Shaping a nanobody against a DUF86 domain-containing protein

The target, a DUF86 domain-containing protein from Planctomycetota (possibly one domain of it): MSSRSIPSMLHDLIHHAVRIRAVYESSGSQERFLSDGLSKDAVLWNFVVIGEVCVRLGDEFQSRHPDLPWRAVIAQRNLIAHGYDILDWNLLIRVIEHDVPDLIRMASAIAAGYGPPPTP

The starting nanobody: QVQLVESGGGLVQAGGSLRLSCAASGRTSSIFIMAWFRQAPGKEREFVAAVYGSGRTNYADSVKGRFTISRDNAKNTVFLQMNSLKPEDTAVYYCAAGTDGGWLSLAGDYDYWGQGTQVTVSS

Co-folded model of the target and the binder:
Amino acid sequence: MSSRSIPSMLHDLIHHAVRIRAVYESSGSQERFLSDGLSKDAVLWNFVVIGEVCVRLGDEFQSRHPDLPWRAVIAQRNLIAHGYDILDWNLLIRVIEHDVPDLIRMASAIAAGYGPPPTP
Amino acid sequence: QVQLVESGGGLVQAGGSLRLSCAASGRTSSIFIMAWFRQAPGKEREFVAAVYGSGRTNYADSVKGRFTISRDNAKNTVFLQMNSLKPEDTAVYYCAAGTDGGWLSLAGDYDYWGQGTQVTVSS
């Protein structure tokens, strides 16, 4: 998969961001989410995937879309990979509640400019 | 290297309106996002609204439909029109500016801050 298309990578970005929201919302409350290790693990995995996709999209693509939070998404992946035990879940929940929906909306608008995503 | 100065705060009755402004000066060419945060006594500083240089905006759910953020890019000035004010909107309002692709809702991801302007909404 070394030469993934931009539309395919954008589809992956959107898919995994939507899954973060779905997992969080399915917990029913912030308190239930924080007490559910499986849900937290699922959210972390999706953040790592999103970060990898953002790295693979590359600097040129990122410079064309400066409104997206490229540094923050990639930094979140790095923090999970190298500092998992010091994650601030209260801050991460704010990101899930406010920033992730915005990321989905922005990425979807960009993807619409490329036409339909390729079939998996 | 960037200075932010807020103005427009004050005392207003519930249901009223205020307009805040934030003027950026200094090395403003690197600013890609400007935002408003607010902090009520005993609470954490919370995101209110943001505007990118492109004009795209984002709002906290608690203010959506009541507050409007706008930006004059030529003057690097941001405005917050606050309508239908409620007592729970009482806070010190801070202007913030970000220079990289940080999280829009996290105060720690913003590089520059104003000194704040008090908004008090009486019942």
């Amino acid at each position: 998969m070394s030469s993934r298309s931009i539309p395919s990578m954008l589809h992956d970005l959107i898919h995994h961001a939507v899954r973060i929201r779905a997992v969080y919302e399915s917990s029913g409350s912030q308190e239930r989410f924080l007490s559910d290790g499986l849900s937290k693990d699922a959210v972390l995995w999706n953040f790592v995937v999103i970060g990898e996709v953002c790295v693979r999209l590359g600097d040129e693509f990122q410079s064309r879309h400066p409104d997206l939070p490229w540094r923050a998404v990639i930094a979140q992946r790095n923090l999970i990979a190298h500092g998992y035990d010091i994650l601030d879940w209260n801050l991460l929940i704010r990101v899930i509640e406010h920033d992730v929906p915005d990321l989905i909306r922005m990425a979807s608008a960009i993807a619409a400019g490329y036409g339909p995503p390729p079939t998996p | 290297q960037v200075q932010l100065v807020e103005s427009g705060g004050g005392l207003v009755q519930a249901g009223g309106s205020l307009r805040l402004s934030c003027a950026a000066s200094g090395r403003t060419s690197s600013i890609f996002i400007m935002a408003w945060f607010r902090q009520a006594p005993g609470k954490e500083r919370e995101f209110v609204a943001a505007v990118y240089g492109s004009g795209r905006t984002n709002y906290a759910d608690s203010v959506k439909g009541r507050f409007t953020i706008s930006r004059d890019n030529a003057k690097n000035t941001v405005f917050l029109q606050m309508n239908s004010l409620k007592p729970e909107d009482t806070a010190v309002y801070y202007c913030a500016a970000g220079t990289d692709g940080g999280w829009l809702s996290l105060a720690g991801d913003y590089d520059y801050w104003g000194q704040g302007t008090q908004v008090t909404v009486s019942s």

The site joined two stretches of the target: a loop and helix spanning P66 to Q76, and a helical face from L91 to M106. It offered a hydrophobic patch bordered by charged residues. Numbering is sequential along each chain, not by an antibody scheme, and residues are the binder's unless marked as the target's. All structures and binding outcomes here were predicted by computer, not measured.

Candidate 1 was R56H+D100E+G102R+L106V. R56 had paired with target D102 and touched target M106, D100 had paired with target R71, G102 had grazed that region, and L106 had rested on target L91, R94 and V95. Predicted affinity fell sharply from the start. H56 hydrogen-bonded to target D102, V106 reached only target L91, and R102 sat near target R71. Lost packing and charge repulsion were both plausible causes.

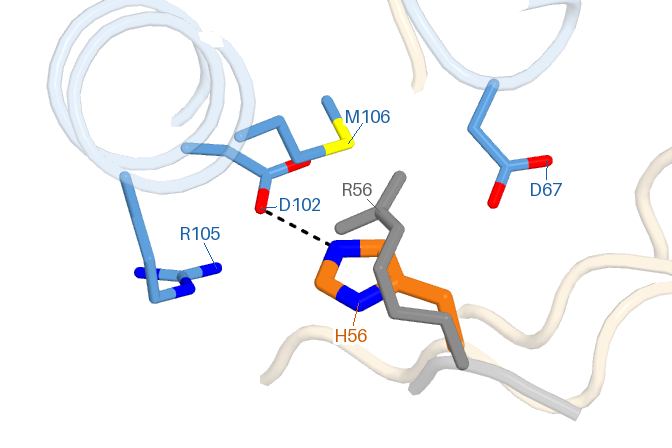
R56H near target D102 and M106, with the old side chain gray, the new one orange and target residues blue. In every panel, a dashed line is a polar contact in that particular model; a bond that most other predictions lack is treated as absent in the text.

Candidate 2, also made from the start, was S54K+L104R. S54 had hydrogen-bonded to target D67, and L104 had lain against target D99 and D102. The pair was predicted to be very damaging. No reliable pose emerged to explain it, but nearby acids evidently did not guarantee a home for long, positive side chains.

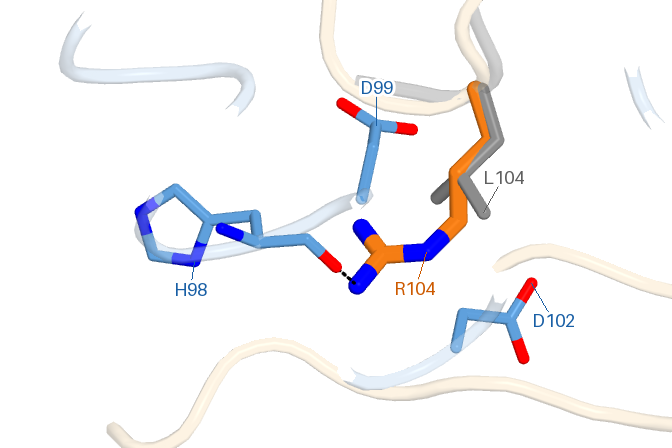
L104R beside target H98, D99 and D102.

Candidate 3 carried N58S+G98M. N58, in CDR2, had hydrogen-bonded to target D102, while G98 had no lasting contact. Predicted affinity rose, making this the best design so far. S58 bonded to target H98 and D102, and binder F47 settled against target H98, although R56 lost its salt bridge and L104 its packing. The shorter serine may have improved the fit, but M98 could have helped indirectly.

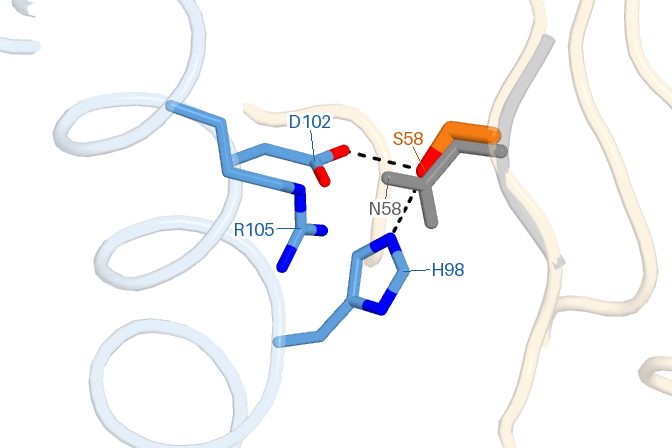
N58S with target H98, D102 and R105.

Candidate 4 added R56G+L104N to that design. R56 had touched target M106, close to the positive target R105, and the backbone of L104 had bonded to target D99. Predicted affinity dropped steeply, and the complex could not be placed with confidence. Removing two bulky side chains perhaps outweighed any relief of repulsion.

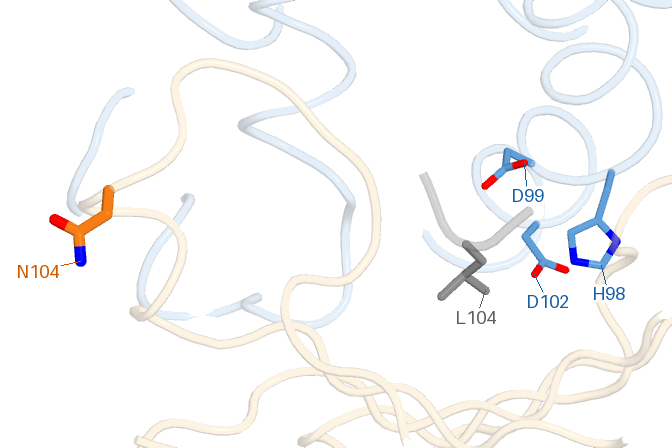
L104N laid onto the earlier pose, near target H98, D99 and D102.

Candidate 5 was F32L+A107P. F32, in CDR1, had leaned on target P66 and D67, whereas A107 had no stable partner. The swaps were predicted to be advantageous and were carried forward. L32 kept only target P66, and P107 brushed target R94. These contacts did not explain the gain, though proline may have stiffened CDR3.

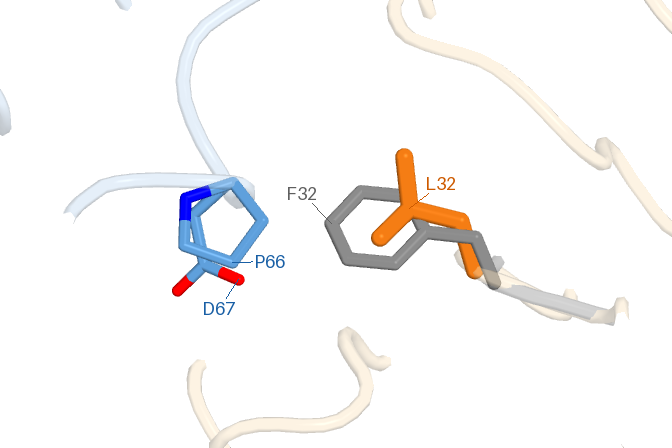
F32L beside target P66 and D67.

Candidate 6 introduced G53S+S54T into CDR2, where G53 had no steady partner and S54 bonded to target D67. Predicted affinity held level, and the swaps were not kept. T54 retained the bond and added some packing, suggesting that either small hydroxyl side chain could serve.

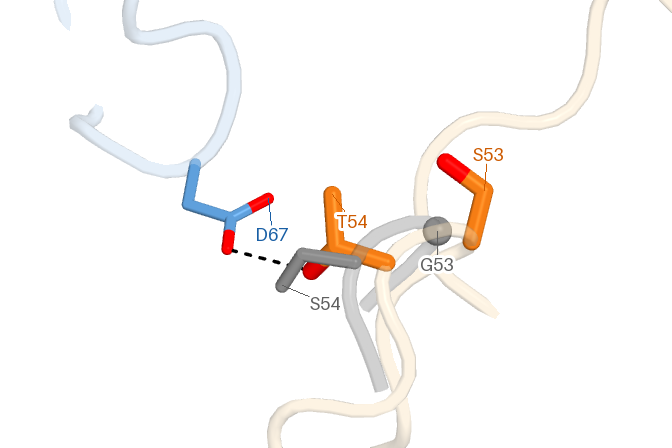
G53S+S54T near target D67.

Candidate 7 was T57K+S58F. The backbone of T57 had bonded to target R105, and S58 to target H98. A large fall in predicted affinity followed. Both bonds vanished, F58 lay against target D102, and R56 switched from target D67 to target D102. An aromatic ring probably suited this polar spot poorly, though the lysine may have shared the blame.

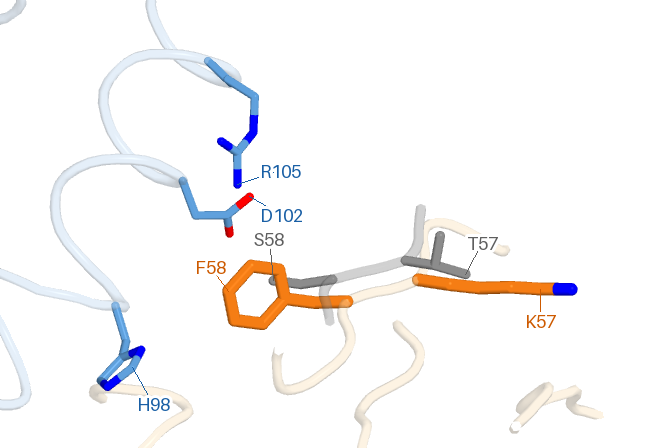
T57K+S58F with target H98, D102 and R105.

Candidate 8 combined G53R+T99R+D100E+S105T. G53 and T99 had lacked steady contacts, D100 had paired with target R71, and S105 had touched target H98 and bonded to target D99. Predicted affinity rose, and this became the best design so far. E100 and T105 preserved those interactions and added backbone hydrogen bonds with target R71 and R94, respectively, while G101 lost its own. Neither arginine engaged the target. The new bonds may have helped, but no swap was isolated.

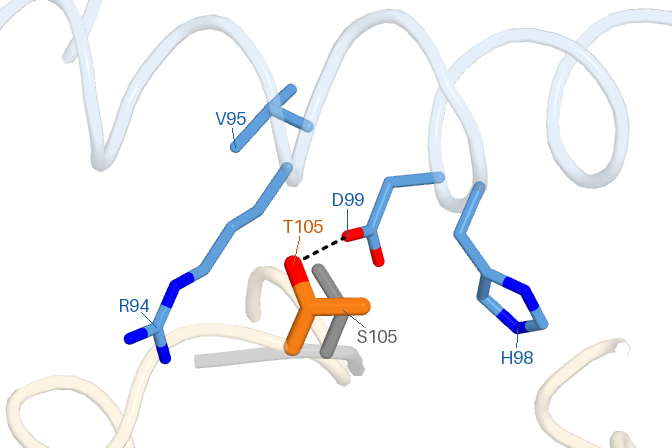
S105T among target R94, V95, H98 and D99.

Candidate 9, Y52F+T105G, removed two hydroxyls. Y52 had rested on target D67, and T105 had engaged target R94, H98 and D99. This was predicted to be severely damaging. F52 kept its contact, but G105 retained only a backbone bond to target D99, making the missing threonine the likelier cause.

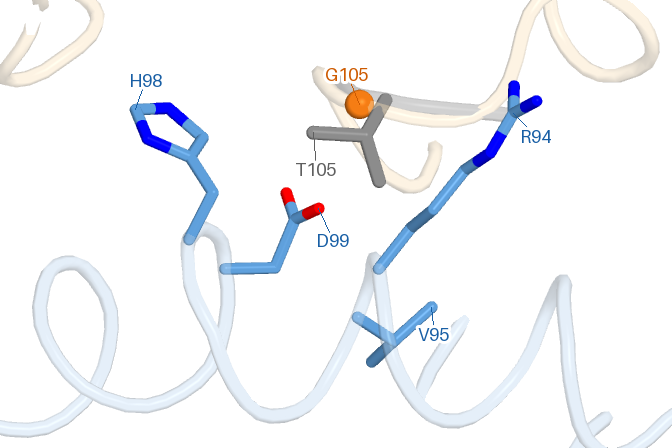
T105G among target R94, V95, H98 and D99.

Candidate 10 was S54K+T105N, replacing side chains bonded to target D67 and D99, respectively. Predicted affinity fell far below the best design so far. N105 still bonded to target D99, but K54 lost its partner, and binder F47 and S58 let go of target H98. Both positions may have favored smaller residues.

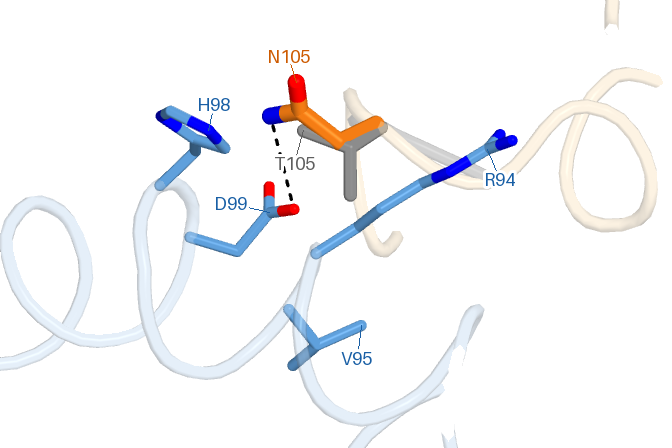
T105N beside target H98 and D99.

Candidate 11 carried R56A+G101E+T105N+D109W. R56 had spanned target D67 and M106, G101 had skimmed the target loop, T105 had bonded to target R94 and D99, and D109 to target R71. The set was predicted to be highly damaging. E101 gained a salt bridge to target R71, W109 covered target R71, A72 and A75, and N105 kept its bonds, but A56 nearly lost contact. The additions apparently could not offset replacing R56 or T105.

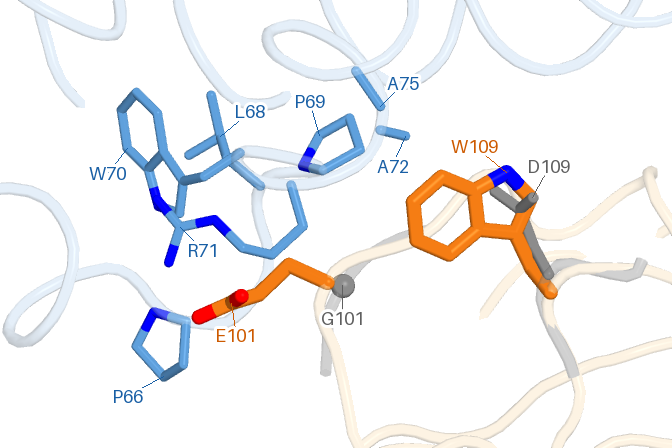
G101E+D109W with target P69, W70, R71, A72 and A75.

Candidate 12 was I33V+R99T+G108D+D109F. Only D109 had held a steady contact, a backbone bond with target R71. The swaps were predicted to be tolerated, without gain, and were set aside. F109 kept that bond and touched target A72, suggesting that neither this acid nor R99 was essential.

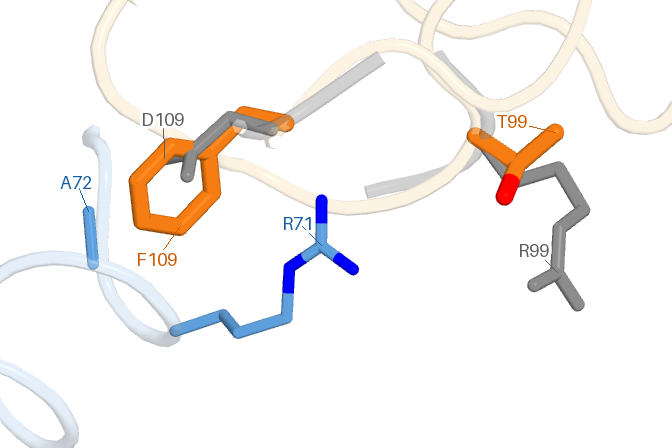
R99T+D109F with target R71 and A72.

Candidate 13 made the swaps R56M+G101E+W103L+L104H. W103 had nestled among target F47, P69, A72, V73, V95 and D99. R56 had reached target D67 and M106, G101 had grazed the target loop, and L104 had bonded to target D99. Predicted affinity plunged. With no dependable pose, underfilling the hydrophobic patch was only one possible explanation.

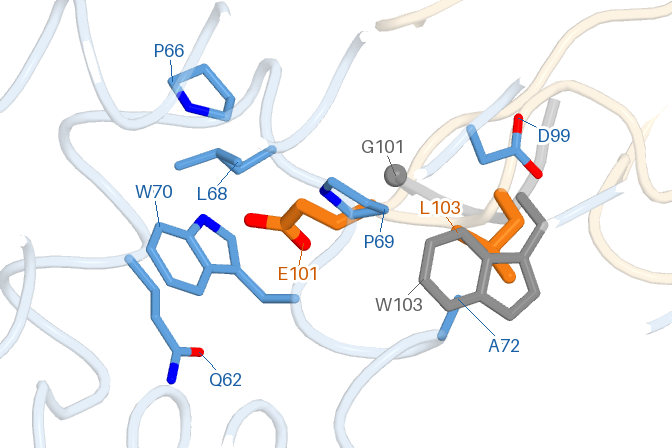
G101E+W103L near target P69, W70, A72 and D99.

Candidate 14, E100G+D109Q, replaced two acids that had bonded to target R71, including the salt-bridging E100. Predicted affinity barely moved, and the best design so far stood. G100 made no lasting contact and Q109 only brushed target A72, so those bonds seemed dispensable.

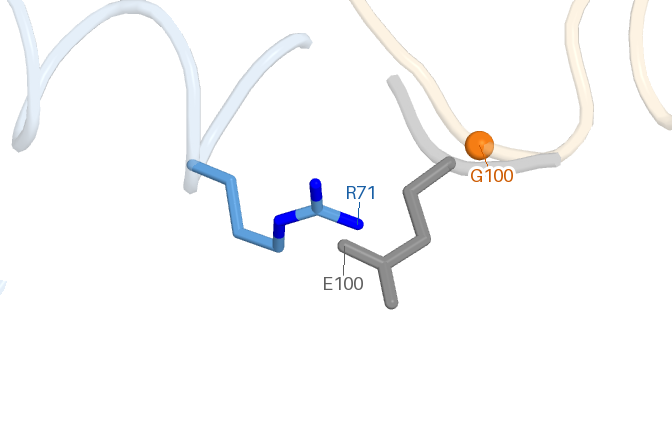
E100G beside target R71.

Candidate 15 was R56H+W103I, changing the arginine on target D67 and M106 and the tryptophan on the hydrophobic patch. Predicted affinity fell heavily, with no trustworthy pose. Isoleucine probably could not replace the broad indole ring, but every candidate that altered R56 had also fared badly.

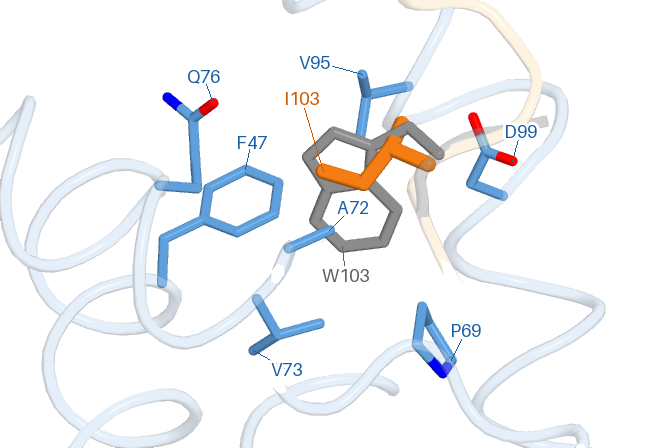
W103I among target F47, P69, A72, V73 and V95.

The best design overall was candidate 8, with predicted affinity far above the start. It had accumulated N58S+G98M, F32L+A107P and G53R+T99R+D100E+S105T, and its interface was modelled with confidence.

Its sequence: QVQLVESGGGLVQAGGSLRLSCAASGRTSSILIMAWFRQAPGKEREFVAAVYRSGRTSYADSVKGRFTISRDNAKNTVFLQMNSLKPEDTAVYYCAAMREGGWLTLPGDYDYWGQGTQVTVSS

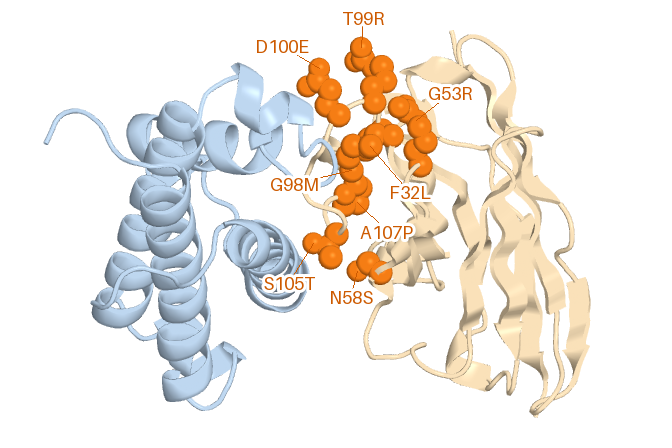
The final complex, with the target pale blue, the binder pale orange and side chains that differ from the start as orange spheres.

The predictions favored a CDR3 with a large aromatic, W103, on the hydrophobic patch, L104 and a small hydroxyl side chain at 105 bonding to target D99, and L106 against target L91, R94 and V95. In CDR2 they favored serine or threonine at 54 for target D67, arginine at 56 for target D67 and M106, and serine at 58 for target H98 and D102. Positions 100 and 109 were more forgiving. They disfavored long positive side chains at 54, 102 or 104, an aromatic at 58, glycine or asparagine at 105, and replacing R56 or W103. Because swaps always came in groups, each preference remained an inference.